Tuning a nanobody against a DNA-binding protein from Acidobacteriota

The target, a DNA-binding protein from Acidobacteriota or possibly one domain of it, has this sequence: MNPAADWLKQAERDLAAASDSAANGHHEWAAFQAQQCAEKAVKALVQALHGTVLGHAITEILRGLPTSVPVPATLFDNAYELDKVYVMGCYRNEFASGWPADYFTEKTSRELFAHAKQVLEFCRSQIP

The starting binder is a nanobody of 125 residues: EVQLQASGGGFVQPGGSLRLSCAASGYISSIKVMGWFRQAPGKEREFVSAINWGDSSTTYYADSVKGRFTISRDNSKNTVYLQMNSLRAEDTATYYCAPSSLGVILPSEESYSYWGQGTQVTVSS

A model of the two together, with the target as the first chain:
């Protein structure tokens, strides 16, 4: 059983779902699915390093990786944008009636998809 | 700054038990993980066990101590414990505790900082 490979497969399915959601105009779902893709990708990498993650913040997980994992500076920018999606989705959507689709446009979902793809590709490249 | 004080070491026979303590003081709000490492003479410092300080009780053990050592915490005393049972001669080492402010538990000492003096454990017949 390879837990890292299982997490990577789930990340890939989330990214595919993000593409489908965006194509159907469901940009808030595409954003969440992009964030889930990236979160699962970093979980996969930490599993491959024989560790465990402590939370959902992708930036904090990346910051905890050893120096033998050469995280590009731009990947932190990608992760930072995806972290905003998690916070907005968990708190604002649950506490505010009618989480507005206006917060996520086609441009926003396209950018988040690209961010998630970059995180996934990096994590895959670091897993043997 | 965080200060750590490891204690509870001593001399014990093979098969015996010891309980180590690691008390944290100072700027402890940044602590997410407390880890135990050990270093035998002439060897590199190696990971023993770690525990999540935050919301979950996630623990992690090196294979060499799994089933024999138990890590626990008392957050009201800002203290982590390492219960060491079924001790062996190869467990002889200086044991260090160290905190991590990172969002992962990893067995790499690179992830930990603010190392103290450690406490000596000697297992000998």
């Amino acid at each position: 059983m390879n837990p890292a490979a299982d997490w990577l497969k789930q990340a890939e399915r989330d990214l595919a779902a993000a593409s489908d959601s965006a194509a159907n105009g469901h940009h808030e779902w595409a954003a969440f699915q992009a964030q889930q893709c990236a979160e699962k990708a970093v979980k996969a990498l930490v599993q491959a390093l024989h560790g465990t993650v402590l939370g959902h913040a992708i930036t904090e997980i990346l910051r905890g990786l050893p120096t033998s994992v050469p995280v590009p500076a731009t990947l932190f920018d990608n992760a930072y944008e995806l972290d905003k999606v998690y916070v907005m989705g968990c708190y604002r959507n649950e506490f505010a009636s009618g989480w507005p689709a206006d917060y996520f446009t086609e441009k926003t979902s396209r950018e988040l998809f690209a961010h998630a793809k970059q995180v996934l590709e990096f994590c895959r490249s670091q897993i043997p | 700054e965080v200060q750590l004080q490891a204690s509870g070491g001593g001399f014990v026979q093979p098969g015996g038990s010891l309980r180590l303590s690691c008390a944290a003081s100072g700027y402890i709000s940044s602590i997410k993980v407390m880890g135990w490492f050990r270093q035998a003479p002439g060897k590199e410092r190696e990971f023993v066990s770690a525990i999540n300080w935050g919301d979950s009780s996630t623990t992690y053990y090196a294979d060499s101590v799994k089933g024999r050592f138990t890590i626990s915490r008392d957050n009201s005393k800002n203290t982590v414990y390492l219960q060491m049972n079924s001790l062996r001669a190869e467990d002889t080492a200086t044991y260090y505790c160290a905190p991590s402010s990172l969002g992962v538990i990893l067995p790499s000492e690179e992830s930990y900082s603010y190392w103290g003096q450690g406490t000596q454990v000697t297992v000998s017949s």

Residues are numbered sequentially along each chain, not by an antibody scheme. The site on the target combines helical residues (Val46, Leu49, Glu60, Ile61, Arg63 and Gly64) with loop residues (His50 through Leu54, Pro66 and Thr67). Every complex described here is a prediction, and every effect on binding is computed from those models rather than measured.

The nanobody meets this site mainly through CDR3, whose backbone at Gly103 and Ile105 hydrogen-bonds to the backbone of target Leu54 and Thr52. Outside that loop, binder Lys32 in CDR1 forms a salt bridge with target Glu60, binder Asn52 in CDR2 rests on target Leu54, and framework Tyr60 lies against target His50 and Gly51. Each variant carries a substitution in the binder and is compared with the current lead, initially the starting design.

Val104Pro is predicted to be severely damaging. The CDR3 valine nestles among target Val46, Val53, Ile61 and Gly64, a nonpolar patch suited to a compact hydrocarbon side chain. With proline, no reliable binding pose emerges. Its ring probably fits the patch poorly and constrains the backbone between the hydrogen-bonded positions 103 and 105.

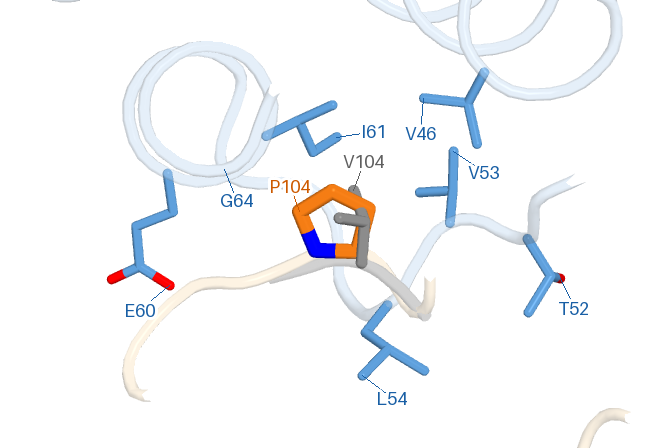
Val104Pro near target Val46, Val53, Ile61 and Gly64, with the old side chain in gray, the new one in orange and the target's residues in blue. Here and below, any dashes link polar atoms that lie close in one sampled model; some don't hold up in repeat predictions, and the text doesn't count them.

Leu102Ile is computed to be unfavorable. This CDR3 leucine lies against target Gly64, where the lack of a side chain lets a neighbor approach the helix closely. The isoleucine variant cannot be placed on the target with confidence. Since the two residues are isomers, shape is the likely issue: branching nearer the backbone may spoil the approach.

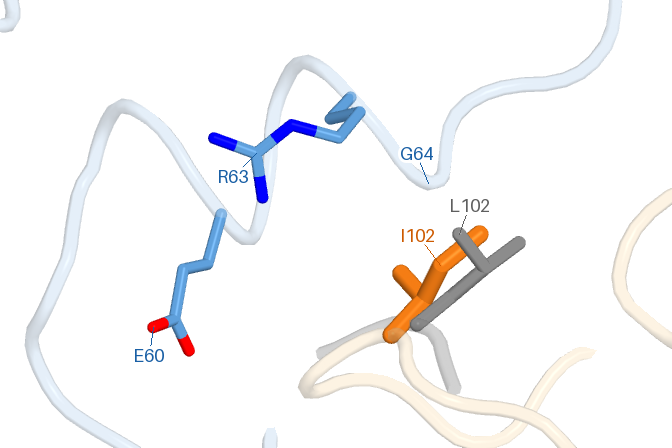
Leu102Ile beside target Glu60, Arg63 and Gly64.

The substitution Pro107Met is predicted to be very harmful. The proline only grazes target Leu49 and His50, yet the modelled binding mode becomes uncertain without it. Such light contact hardly explains the loss, so the ring may serve mainly to hold CDR3 in shape, which a flexible methionine would do less well.

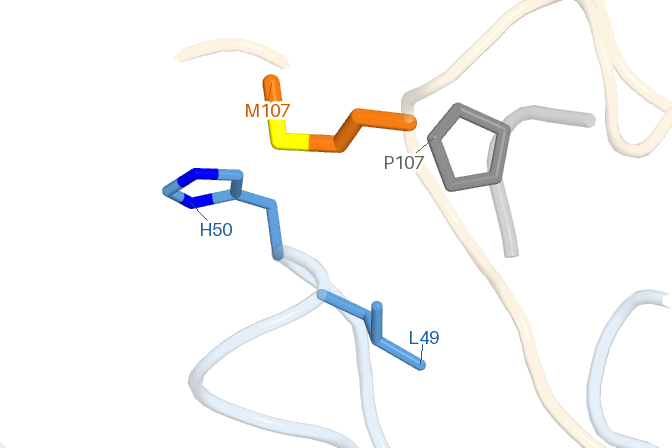
Pro107Met next to target Leu49 and His50.

For Val104Phe, the computed effect is strongly unfavorable. Phenylalanine preserves the nonpolar character of the valine that sits among target Val46, Val53, Ile61 and Gly64, but gives no dependable pose. The aromatic ring is probably too large. Together with the proline result, this suggests that the patch selects for size and shape as well as hydrophobicity.

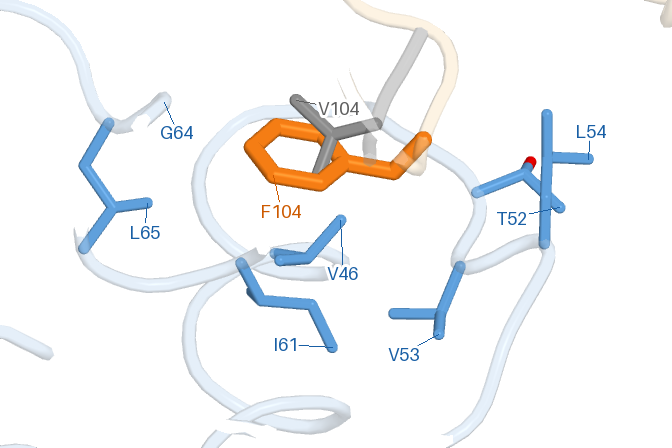
Val104Phe amid target Val46, Val53, Ile61, Gly64 and Leu65.

Glu110Ser is predicted to be highly damaging. The CDR3 glutamate lies along target Pro66 and Thr67 and hydrogen-bonds to both the backbone and the side chain of that threonine. The serine variant has no well-defined position on the target. Although serine can form hydrogen bonds, it presumably falls short of these partners.

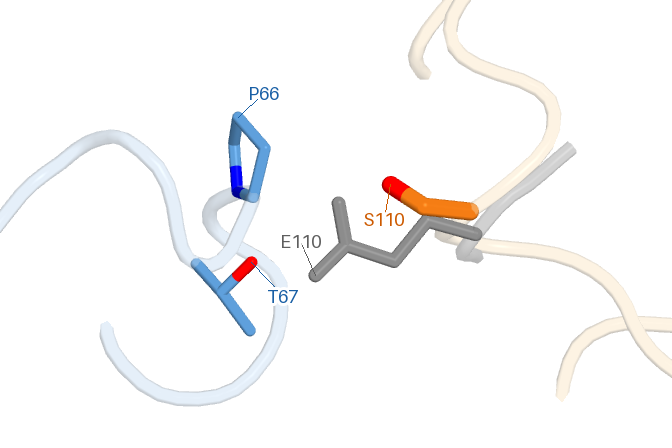
Glu110Ser facing target Pro66 and Thr67.

Next door in CDR3, Ser111Asp is predicted to be harmful. Serine merely brushes target Gly64, and with aspartate the model of the complex becomes unreliable. The contacts offer no clear cause, though an added negative charge beside binder Glu109 and Glu110 could unsettle the loop.

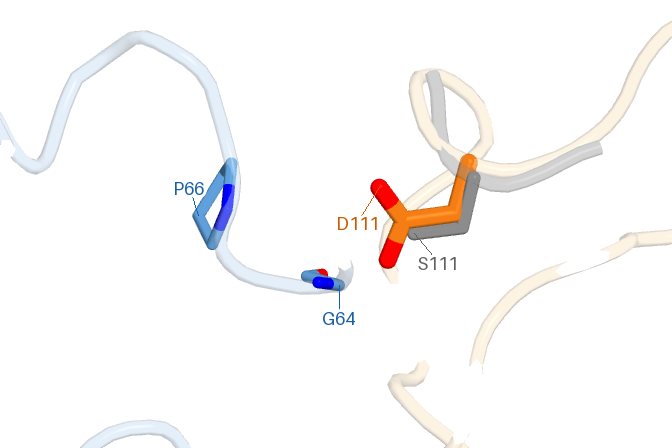
Ser111Asp near target Gly64 and Pro66.

Leu106Tyr is computed to be very unfavorable. The CDR3 leucine makes glancing contact with target Leu49, Gly51, Gly64, Leu65 and Pro66, whereas tyrosine yields no trustworthy arrangement of the two proteins. A residue that touches its neighbors lightly can still be hemmed in, and there may be no room here for a rigid ring with a polar tip.

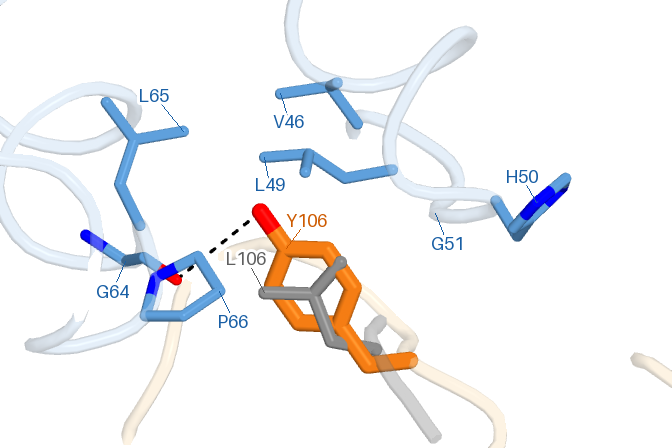
Leu106Tyr among target Leu49, Gly51, Gly64, Leu65 and Pro66.

Glu110Thr is predicted to be damaging, though less so than serine at this position. Again no convincing pose replaces the one in which glutamate engages target Pro66 and Thr67. Both short hydroxyl residues thus fall behind, suggesting a need for glutamate's reach, its carboxylate or both.

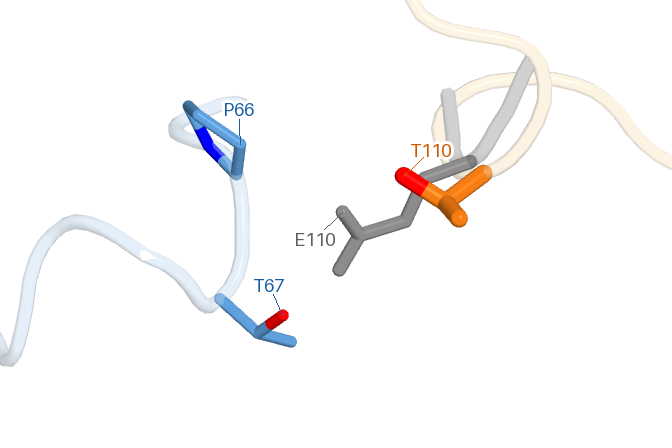
Glu110Thr near target Pro66 and Thr67, with the variant laid onto the earlier design's pose.

Ile105Leu is predicted to be harmless, with no clear gain. Like isoleucine, leucine rests against target Thr52 and Leu54 and keeps the main-chain hydrogen bond to Thr52. This surface apparently accepts either branching pattern in an aliphatic side chain of this size. The starting design remains the current lead.

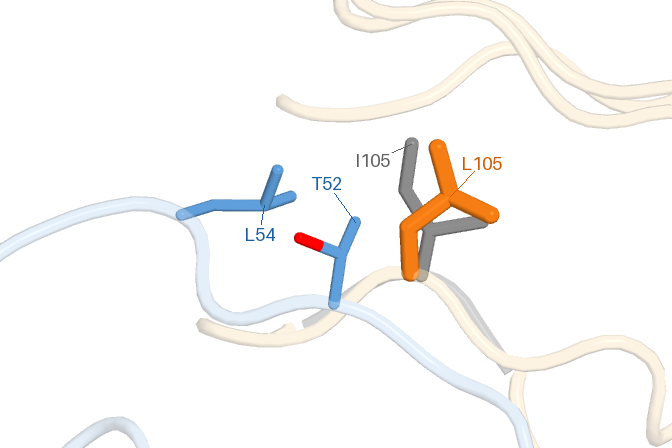
Ile105Leu against target Thr52 and Leu54.

Gly103Ser is predicted to be helpful. Glycine offers only its backbone hydrogen bond to target Leu54; serine keeps that bond and adds side-chain contact with target Glu60. Binder Leu106 also settles against target Leu49. A small polar group suits the neighborhood of a glutamate, and replacing glycine may steady the loop as well. This variant becomes the current lead.

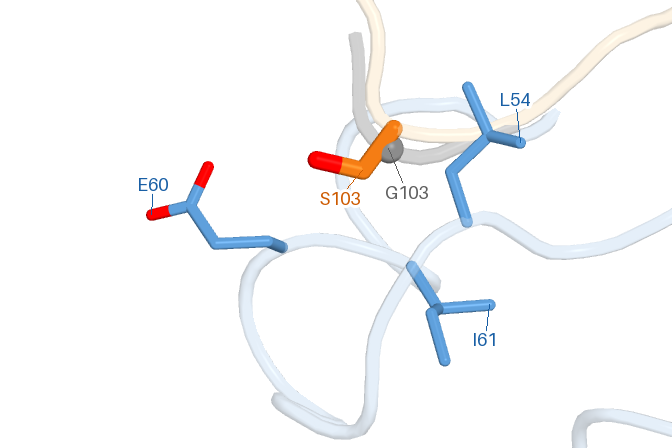
Gly103Ser beside target Leu54, Glu60 and Ile61.

In the binder's CDR2, Gly54Asn is computed to be favorable. Neither glycine nor asparagine makes lasting contact with the target, and binder Thr58 actually loses its contact with target Leu54. The contacts therefore do not explain the gain, which may come indirectly from the conformation of CDR2. The current lead is now Gly54Asn/Gly103Ser.

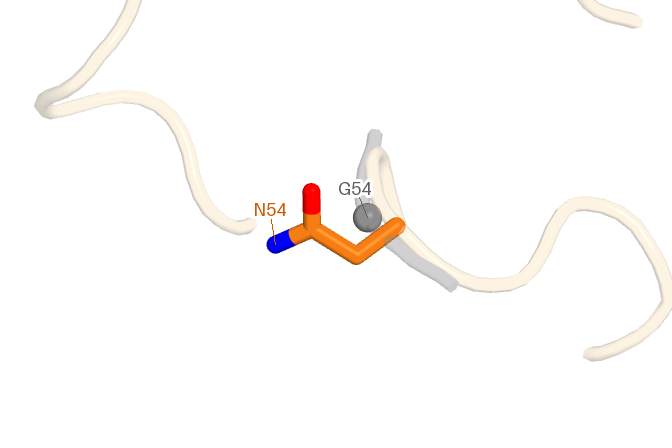
Gly54Asn in the binder, with no target residue close enough to be drawn.

Ser108Ile is predicted to be advantageous. Serine at this CDR3 position has no persistent partner on the target, while isoleucine reaches target Pro66. A proline ring presents a nonpolar face, and covering it with a hydrocarbon side chain plausibly extends the interface. The substitution joins the other two in the current lead.

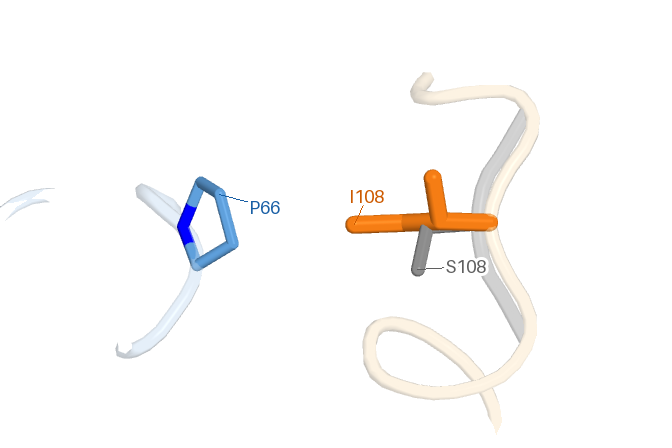
Ser108Ile alongside target Pro66.

A strongly unfavorable effect is computed for Ile105Ser. The main-chain hydrogen bond to target Thr52 survives, but the side-chain packing on target Thr52 and Leu54 disappears. Binder Asn52 also loses touch with target Leu54, and binder Tyr60 gives up its hydrogen bond to the backbone of target His50 while gaining contact with target Thr52. Given that leucine is tolerated here, nonpolar bulk appears to matter, both for its own contacts and for seating nearby residues.

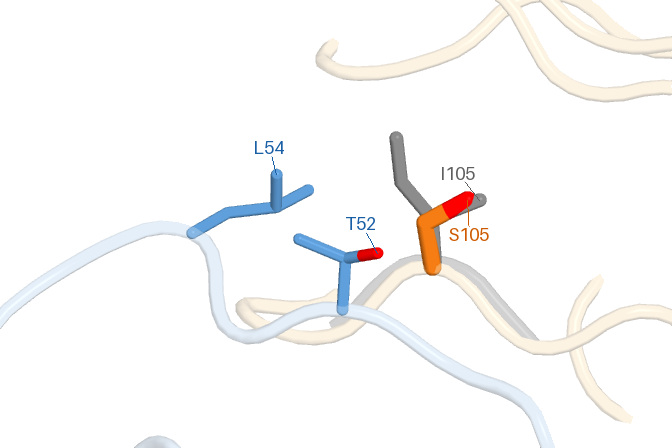
Ile105Ser next to target Thr52 and Leu54.

Ser103Tyr is predicted to be tolerated, leaving the design about level with the current lead. Tyrosine retains the backbone bond to target Leu54 and the contact with target Glu60, and adds packing against Leu54. There seems to be room for a large side chain, but the extra contact brings no evident benefit, and serine stays.

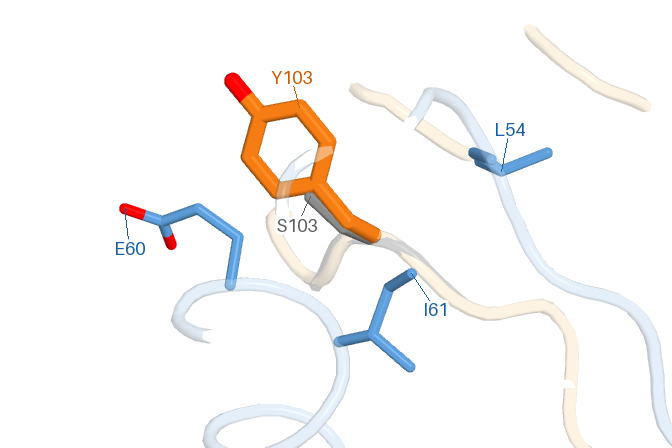
Ser103Tyr near target Leu54, Glu60 and Ile61.

Ser103Thr is predicted to be harmful. Threonine has the same contacts with target Leu54 and Glu60 as serine, and binder Val104 even picks up contact with target Val53, so the contacts do not account for the decline. Size alone is unlikely to be responsible, because tyrosine fits. Threonine's branch at the beta carbon, which serine and tyrosine lack, may strain the local backbone. Serine is kept.

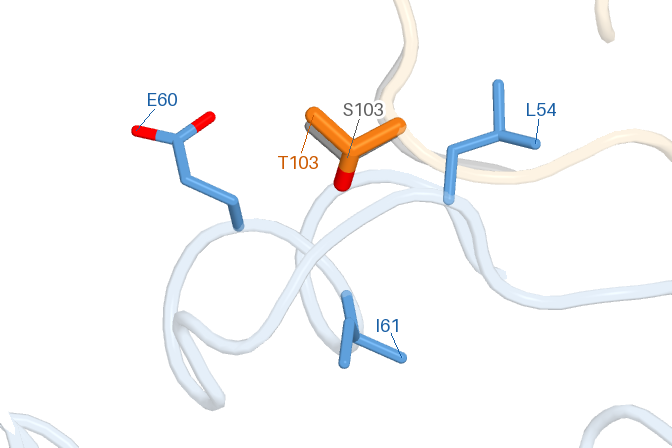
Ser103Thr beside target Leu54, Glu60 and Ile61.

Asn52Met, in the binder's CDR2, is predicted to be severely damaging. Asparagine sits against target Leu54, but methionine only skims it, and binder Ile105 loses its packing on target Thr52. Although methionine might seem the more natural partner for a leucine, the longer chain probably fits this space poorly and disturbs the adjacent part of CDR3. Asparagine remains in place.

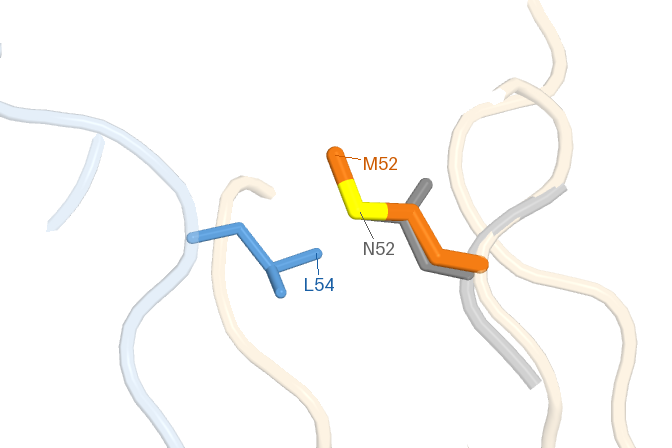
Asn52Met near target Leu54.

The best design overall is Gly54Asn/Gly103Ser/Ser108Ile, which is computed to be far more favorable than the start and has a confidently predicted interface. Its sequence is: EVQLQASGGGFVQPGGSLRLSCAASGYISSIKVMGWFRQAPGKEREFVSAINWNDSSTTYYADSVKGRFTISRDNSKNTVYLQMNSLRAEDTATYYCAPSSLSVILPIEESYSYWGQGTQVTVSS

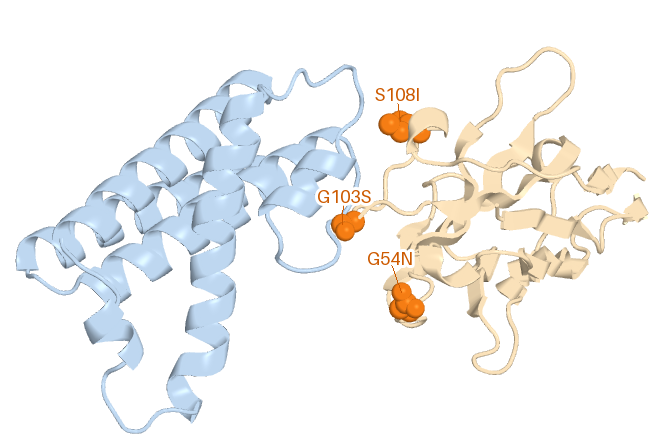
The whole final complex, with the target in pale blue, the binder in pale orange and the side chains that differ from the start as orange spheres.

The predictions favor a binder whose CDR3 backbone pairs with target Leu54 and Thr52 through positions 103 and 105, with closely fitted nonpolar side chains around that pairing. These are a compact valine at 104 against target Val46, Ile61 and Gly64, isoleucine or leucine at 105 over target Thr52 and Leu54, and leucines at 102 and 106 against target Gly64 and Leu49, respectively. Binder Pro107 meets target His50 and may shape the loop, while a hydrophobic residue such as isoleucine at 108 covers target Pro66.

Among the binder's polar positions, the models favor serine at 103 beside target Glu60, with tyrosine about equal, and a glutamate at 110 that hydrogen-bonds to target Thr67. They prefer asparagine at 52, against target Leu54, and also at 54, for reasons that remain unclear. Framework Tyr60 keeps its hydrogen bond to the backbone of target His50, although no variant tests it.

The predictions argue against aromatic bulk at binder positions 104 and 106, proline at 104, and beta-branched residues at 102 and 103. They also disfavor serine at 105, short hydroxyl side chains at 110, aspartate at 111, and methionine at 52 or 107. Overall, they favor preserving the fit of the nonpolar core and adding modest side chains where a position leaves nearby target surface uncovered.